The target is a phage protein from unclassified Aenigmarchaeota, possibly a single domain of it.

Target sequence: MKELIGRLEDEPIKKVKFTRGTVSLEYDGKKLKNRIVIEEHETFVGRWDIDINAVYVDNDLDELDMQAVAVHETIEKYVSQKYDLDPYKEAHYIATVKEREFLKRHRKDWKSHQIKVGKVWRKEAKRTY

Starting nanobody, numbered sequentially: QVQLQESGGGLVQAGGSLRLSCAASGRTSSIQQMGWFRQAPGKEREFVAAIGWSNGDTKYVDSVKGRFTISRDNSKNTVYLEMNSLKPEDTAVYYCGASNSVAYGDPFAVPYNYWGQGTQVTVSS

A model of the two together, with the target as the first chain:
């Protein structure tokens, strides 16, 4: 477990591209590609569904923040399914590291991104089912 | 496609107990979370309890904390709601729900995609 998590944490994302509503990147020796679905203010800032080749991002984010969330969801989906990692623990951690790595490459302040994501999250978390 | 079937509802006196079951069938490998909801006549469906499929983490609405327990048996693709110290205000149709989504952030903020037919719980005074 720790050796796997450490390897996945250290594995870089490469060739990150956003083309016509699709995110693509290379990670862990694989080419990963997902359609990006932009959704109105639901109960989350991003999500992915099992068996659907897409990631979903909130429409209340600036483009770079949306792209960072799309990278997060793509990595989280991949490692959780490939390695049977908990999508709310180990897979989420790895995805967050890669999200931060993406933002650093684009010189986006991590804290300002987290604040914006947190605003959407707090609003969504109060909805009734 | 996931199918959900509730069972275990019925009539019980206040202070009594019931155990609800929800059996999942179909593409159950896609389930990430299951939950219980209830709807009393003339009211909106409300959240009762949920359980994360992979980690077993739980969430309850405040009005049932300490009285209700959600649990799961992964080998049977089944979730349970043990309801103790029942009150007349617990009277409702109880629905089982399932989600195939993983949300960024609050693990219990996911949309629910599949629903059972419901089972009636009636608590008499």
């Amino acid at each position: 477990m720790k050796e796997l998590i450490g390897r996945l944490e250290d594995e870089p994302i490469k060739k990150v591209k956003f083309t016509r509503g699709t995110v693509s990147l290379e990670y862990d020796g694989k080419k990963l590609k997902n359609r990006i679905v932009i959704e109105e203010h639901e109960t989350f800032v991003g999500r992915w569904d099992i068996d659907i080749n897409a990631v979903y991002v909130d429409n209340d984010l600036d483009e770079l923040d949306m792209q960072a969330v799309a990278v997060h969801e793509t990595i989280e989906k991949y490692v959780s399914q490939k390695y049977d990692l908990d999508p709310y623990k180990e897979a989420h951690y790895i995805a967050t590291v890669k999200e931060r790595e993406f933002l650093k490459r684009h010189r986006k302040d991590w804290k300002s991104h987290q604040i914006k994501v947190g605003k959407v999250w707090r609003k969504e978390a109060k909805r009734t089912y | 496609q996931v199918q959900l079937q509730e069972s275990g509802g019925g009539l019980v006196q206040a202070g009594g107990s019931l155990r609800l079951s929800c059996a999942a069938s179909g593409r159950t490998s896609s389930i990430q979370q299951m939950g219980w909801f209830r709807q009393a006549p003339g009211k909106e469906r409300e959240f009762v309890a949920a359980i994360g499929w992979s980690n077993g983490d739980t969430k309850y609405v405040d009005s049932v904390k300490g009285r209700f327990t959600i649990s799961r048996d992964n080998s049977k693709n089944t979730v349970y709601l043990e309801m103790n110290s029942l009150k007349p205000e617990d009277t409702a149709v109880y629905y089982c729900g399932a989600s195939n989504s993983v949300a960024y952030g609050d693990p219990f903020a996911v949309p629910y995609n599949y629903w059972g037919q419901g089972t009636q719980v009636t608590v008499s005074s």

All structures and effects described here come from computational prediction, not from measurement.

The first mutant, F108R in CDR3, is strongly disfavored by the calculation. The binder's Phe108 makes a backbone hydrogen bond to target Tyr129, whereas the arginine mutant cannot be placed reliably on the target. Arginine has the same backbone groups, so the aromatic ring may matter for holding the loop in shape.

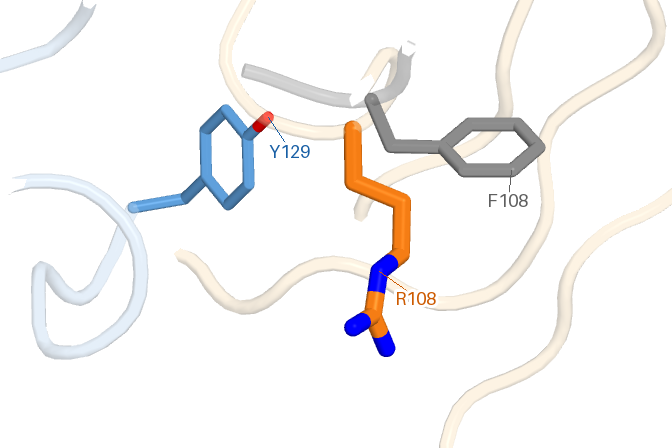
F108R beside target Tyr129, with the old side chain gray, the new one orange and target residues blue. Dashes in these pictures mark polar contacts in a single prediction; the description keeps to bonds found in a majority of the models.

V102A, also in CDR3, is strongly favored. Alanine keeps valine's backbone hydrogen bond to target Trp48 and its packing against Trp48 and Pro87, but gives up contact with Tyr88. Binder Gln32 now reaches Trp48 as well. The smaller side chain probably lets the loop settle more comfortably against the target strand. This mutant becomes the parent sequence.

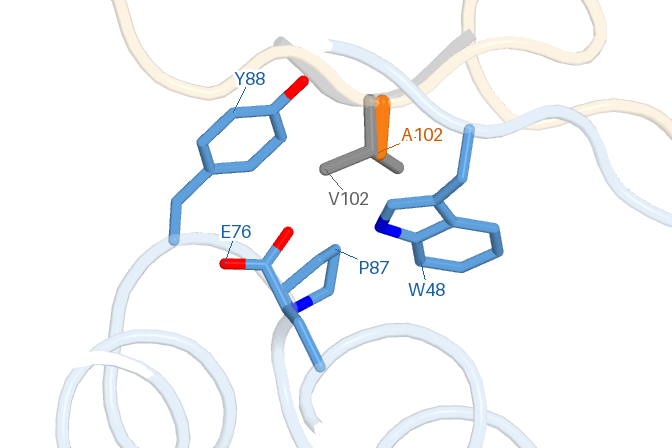
V102A with target Trp48, Glu76, Pro87 and Tyr88.

The calculation strongly disfavors N100Y. In CDR3, Asn100 rests against target Asp49 and pairs its backbone with Ile50. Tyrosine keeps the pairing but packs against Ile50 and Asp51 instead, while binder Asn113 gains a hydrogen bond to Asp49. A compact amide may suit this acidic stretch better than a large ring.

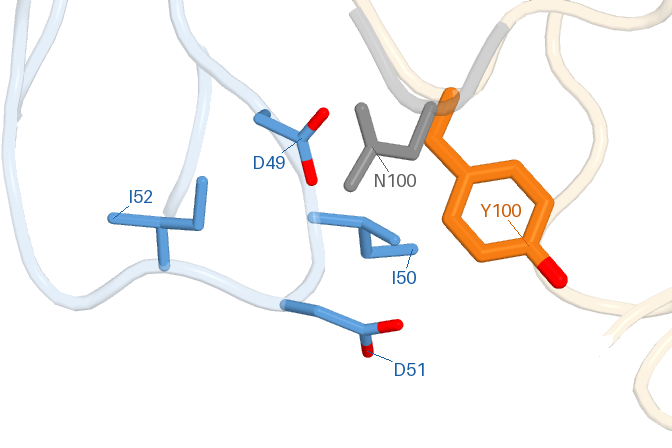
N100Y with target Asp49, Ile50, Asp51 and Ile52.

Y104D is also strongly disfavored. Tyr104 of CDR3 bonds through its backbone to target Val45 and Gly46, lies against the helical residues Val69, His72, His92, Glu99 and Val117, and hydrogen-bonds to Glu99. With aspartate, no dependable complex is predicted. A short, negative side chain presumably leaves this pocket unfilled and is a poor neighbor for its glutamate.

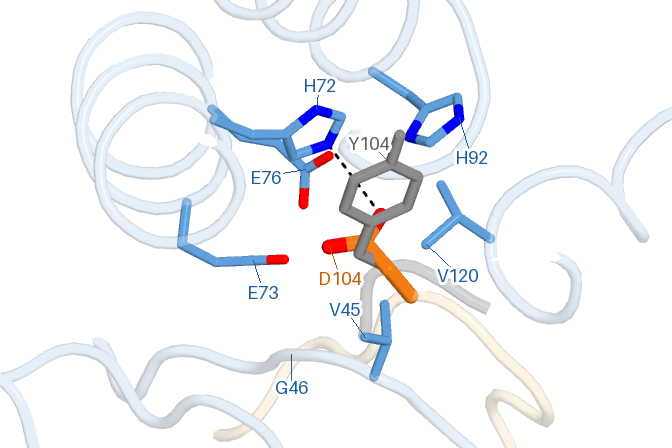
Y104D with target Val45, Gly46, His72, Glu73, Glu76, His92 and Val120.

In CDR1, Q32F is disfavored. Phenylalanine retains glutamine's contacts with target Trp48 and Ile50 and adds Pro87. However, binder Asn100 loses contact with target Asp49, and binder Ser101 loses its hydrogen bond to Arg47. The extra hydrophobic contact seems to come at the expense of neighboring CDR3.

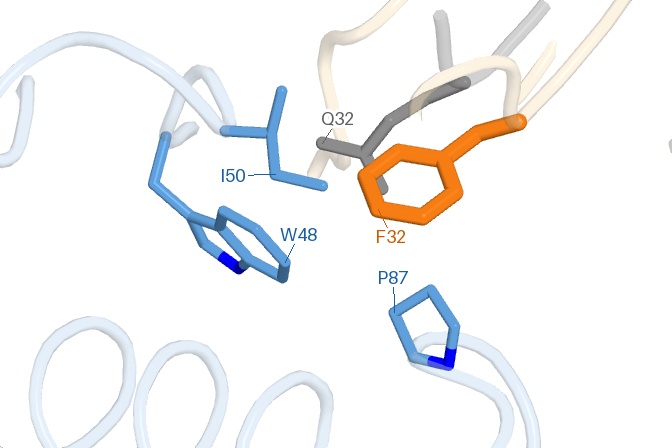
Q32F with target Trp48, Ile50 and Pro87.

The CDR2 substitution G52L is favored by the calculation. Glycine has no consistent contact with the target, while leucine packs against Tyr88. Nearby, binder Ser54 and Asn55 gain hydrogen bonds to target Asp86, and Ser54 also touches Pro87. Leucine appears to fill a gap beside the aromatic ring and help seat CDR2 on this target loop. G52L joins V102A in the parent sequence.

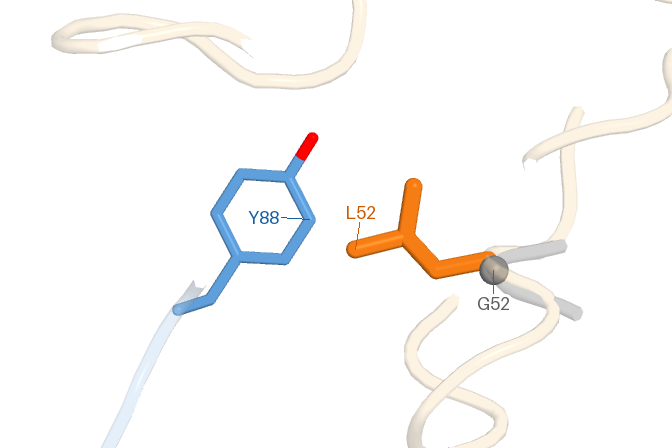
G52L with target Tyr88.

Made on this new background, N100Y is again strongly disfavored. Tyrosine preserves the backbone bond to target Ile50 and the contact with Asp49, and adds Ile52, while binder Ser54 slips off Pro87. These modest changes hardly explain the penalty, but its recurrence suggests that the ring fits poorly here.

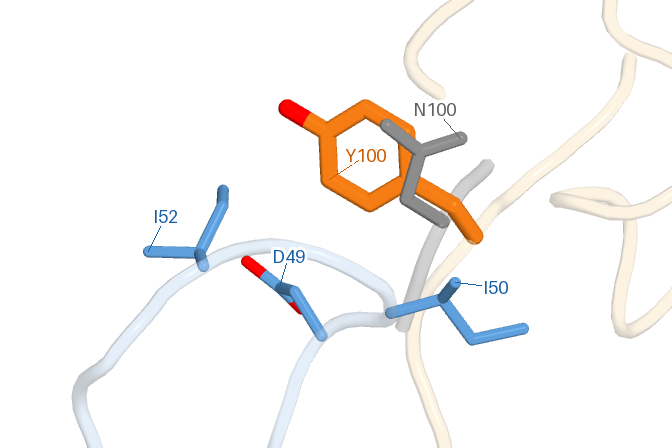
N100Y with target Asp49, Ile50 and Ile52.

The calculation strongly disfavors Q32I. Isoleucine touches target Trp48 and Ile50 just as glutamine does, but binder Ser30 loses Ile50, and binder Ser54 and Ala102 both lose Pro87. Taken with Q32F, this suggests that flexible glutamine accommodates the surrounding loops better than these hydrophobic replacements, despite its nonpolar partners.

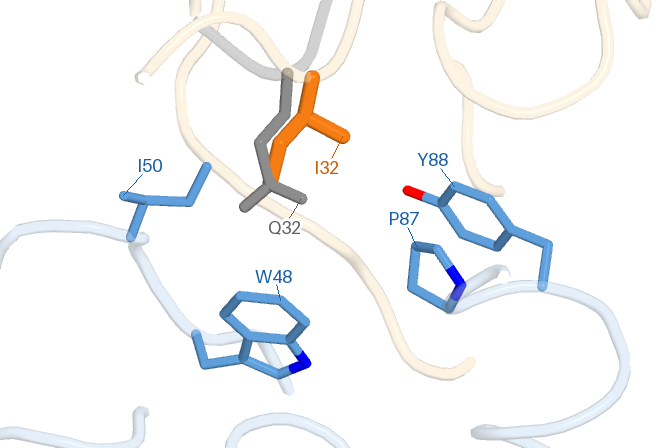
Q32I with target Trp48, Ile50, Pro87 and Tyr88.

S101N, in CDR3, is favored. Serine hydrogen-bonds to target Arg47 and Asp49; asparagine keeps the bond to Arg47 and packs against Asp49. Binder Ser30 and Asn100 gain hydrogen bonds to target Asp51, and Asn100 gains packing against Ile50. In exchange, binder Ser30 and Gln32 leave Ile50, and Ser54 leaves Pro87. The benefit may come from this rearranged polar network. S101N is added to the parent sequence.

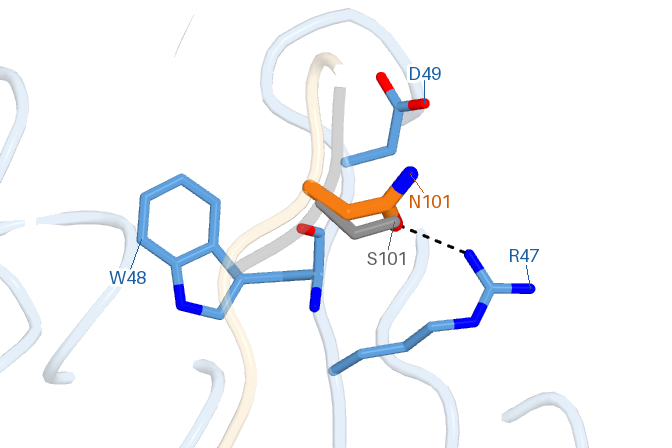
S101N with target Arg47, Trp48 and Asp49.

D106Y leaves the calculated outcome essentially unchanged. Like aspartate, tyrosine at this CDR3 position packs against target Thr43 and forms a backbone hydrogen bond with it. The ring also reaches Glu124 and Tyr129, with no evident benefit, so the parent sequence keeps Asp106.

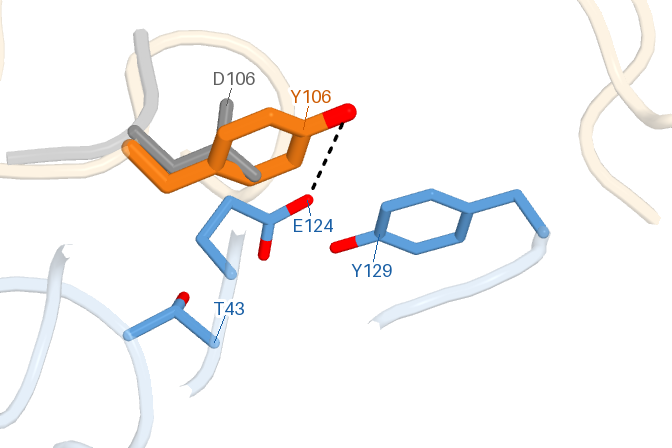
D106Y with target Thr43, Glu124 and Tyr129.

A103I is strongly disfavored. Isoleucine keeps alanine's packing against target Phe44 and its backbone hydrogen bond to Tyr88, and adds contact with Arg47. Further along CDR3, Tyr104 gains a backbone bond to target Trp121 and Pro111 gains contact with Phe44, but Asp106 loses Thr43 altogether and Ala109 loses Phe44. The branched side chain probably displaces this part of the loop.

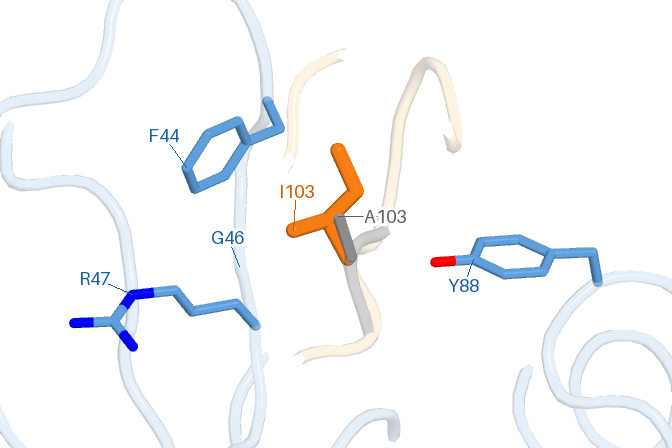
A103I with target Phe44, Gly46, Arg47 and Tyr88.

The calculation strongly disfavors P111W as well. Pro111, late in CDR3, lies against target Arg47, and its replacement leaves no reliably modelled complex. Tryptophan can stack on arginine, but it lacks the backbone restraint of proline, which may be what this loop needs.

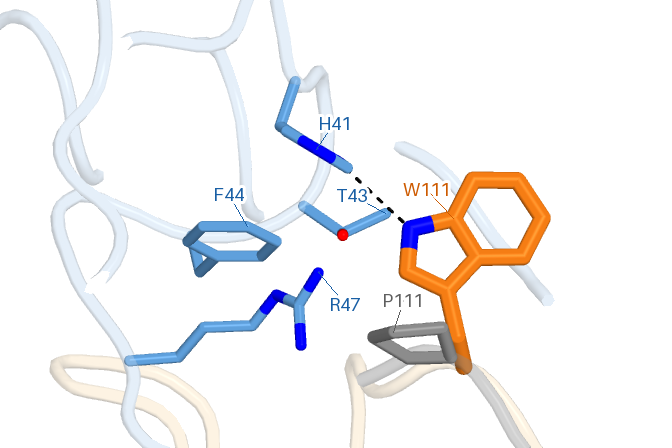
P111W with target His41, Thr43, Phe44 and Arg47.

Although it preserves aromatic character, Y104W is strongly disfavored. The binder shifts on the target, and tryptophan makes no lasting contact in place of tyrosine's backbone pairing, pocket packing and hydrogen bond to target Glu99. Together with Y104D, this implies that the pocket selects for tyrosine's particular size and hydroxyl group.

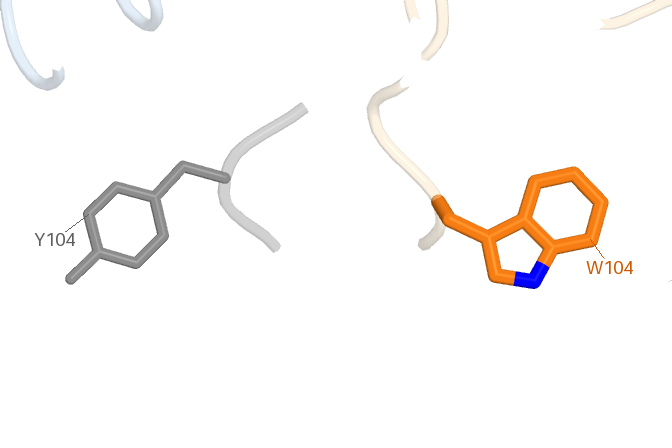
Y104W, with the parent binder superimposed on the mutant's pose.

A102Y, too, is strongly disfavored. Tyrosine keeps alanine's contacts with target Trp48 and Pro87 and extends to Ile50 and Tyr88. Meanwhile, binder Gln32 loses Trp48 and binder Ser54 loses its hold on Asp86. Alanine thus fares better than both valine and tyrosine, probably because bulk here crowds the other loops.

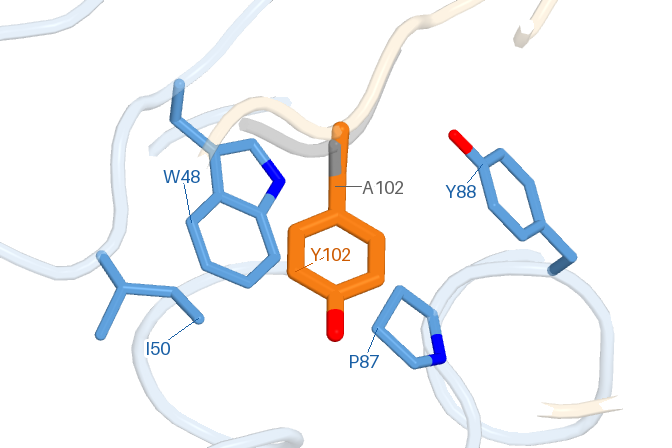
A102Y with target Trp48, Ile50, Pro87 and Tyr88.

The small CDR3 substitution G105S is strongly disfavored by the calculation. Glycine only grazes target Thr43, Phe44 and Trp121, whereas serine packs against the latter two. Binder Asn101, Ala103 and Tyr104 gain contacts with target Asp49, Arg47 and Tyr88, respectively. However, the backbone bonds from Ala103 to Tyr88 and from Tyr104 to Val45 disappear, as does the bond from binder Asn55 to Asp86. The loop may need a shape that glycine adopts most easily.

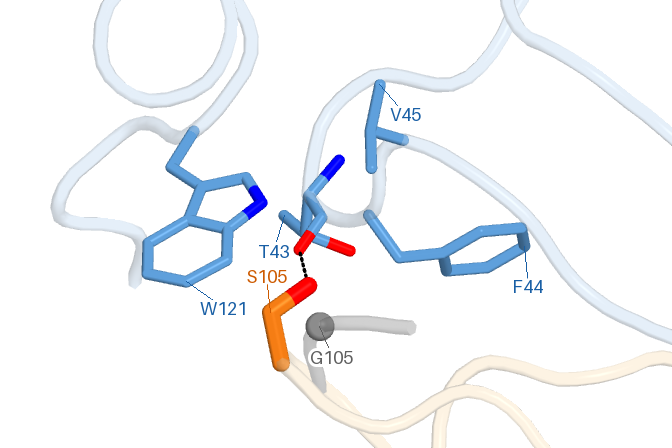
G105S with target Thr43, Phe44, Val45 and Trp121.

D106R is disfavored. Arginine packs against target Thr43 and Trp121 but loses the backbone bond to Thr43. Binder Asn101, Ala103 and Tyr104 gain the same contacts as in G105S, while Tyr104 loses its backbone pairing with target Val45 and Gly46. Since tyrosine is tolerated at position 106, the likely problem is the disturbed backbone pairing, not size or the loss of negative charge.

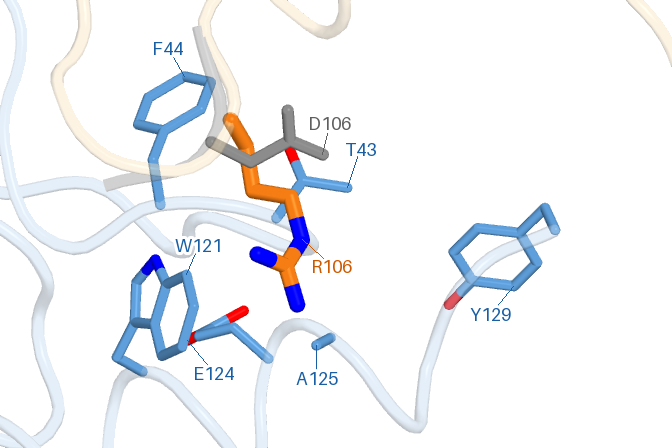
D106R with target Thr43, Phe44, Trp121, Glu124, Ala125 and Tyr129.

The calculation strongly disfavors P111S. In place of proline's contact with target Arg47, there is again no trustworthy binding arrangement. A small and a large replacement give the same result, supporting the idea that proline's ring shapes CDR3.

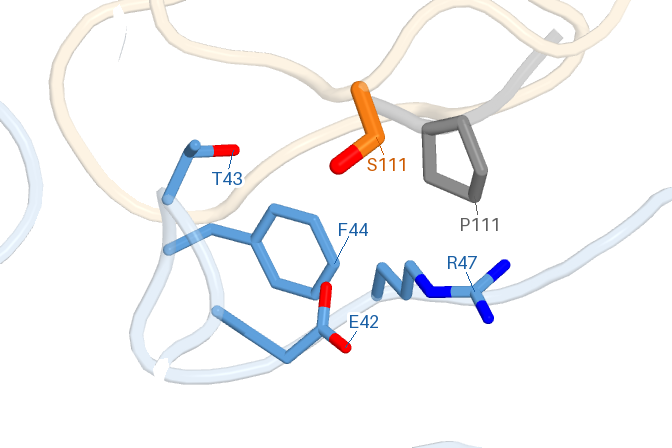
P111S with target Glu42, Thr43, Phe44 and Arg47.

N55G, in CDR2, is neither favored nor disfavored. Asparagine hydrogen-bonds to and packs against target Asp86, which glycine merely brushes. The interaction appears dispensable, perhaps because binder Ser54 also engages Asp86. The parent sequence retains Asn55.

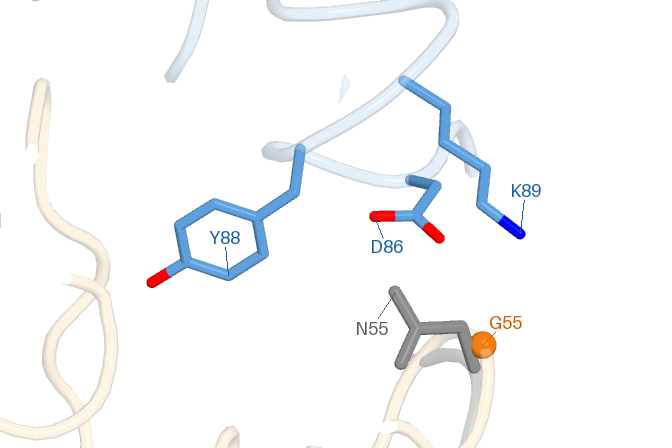
N55G with target Asp86, Tyr88 and Lys89.

The best design overall is G52L+S101N+V102A. The calculation strongly favors it over the starting nanobody and models its interface with confidence.

Final sequence: QVQLQESGGGLVQAGGSLRLSCAASGRTSSIQQMGWFRQAPGKEREFVAAILWSNGDTKYVDSVKGRFTISRDNSKNTVYLEMNSLKPEDTAVYYCGASNNAAYGDPFAVPYNYWGQGTQVTVSS

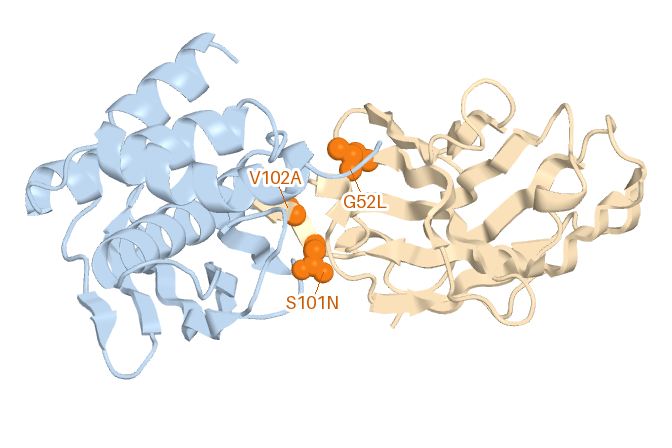
The final complex, with the target pale blue, the binder pale orange and the side chains that differ from the start as orange spheres.

Against this target, the predictions favor a CDR3 whose backbone pairs with the target from Thr43 to Ile50, anchored by Tyr104 in the pocket formed by target Val69, His72, His92, Glu99 and Trp121. Around that anchor they favor small residues: alanine at binder positions 102 and 103, and glycine at 105. Asparagines at 100 and 101 suit the charged stretch of target Arg47, Asp49 and Asp51, while Phe108 and Pro111 are best kept, probably for loop shape.

Outside CDR3, the predictions favor glutamine at binder position 32 beside target Trp48, and leucine at 52 against target Tyr88, with polar Ser54 near target Asp86. Binder position 55 tolerates glycine, and 106 tolerates tyrosine but not arginine. The substitutions to avoid are those that replace the tyrosine anchor, add bulk at 100, 102, 103 or 105, or gain side-chain contacts at the cost of backbone hydrogen bonds.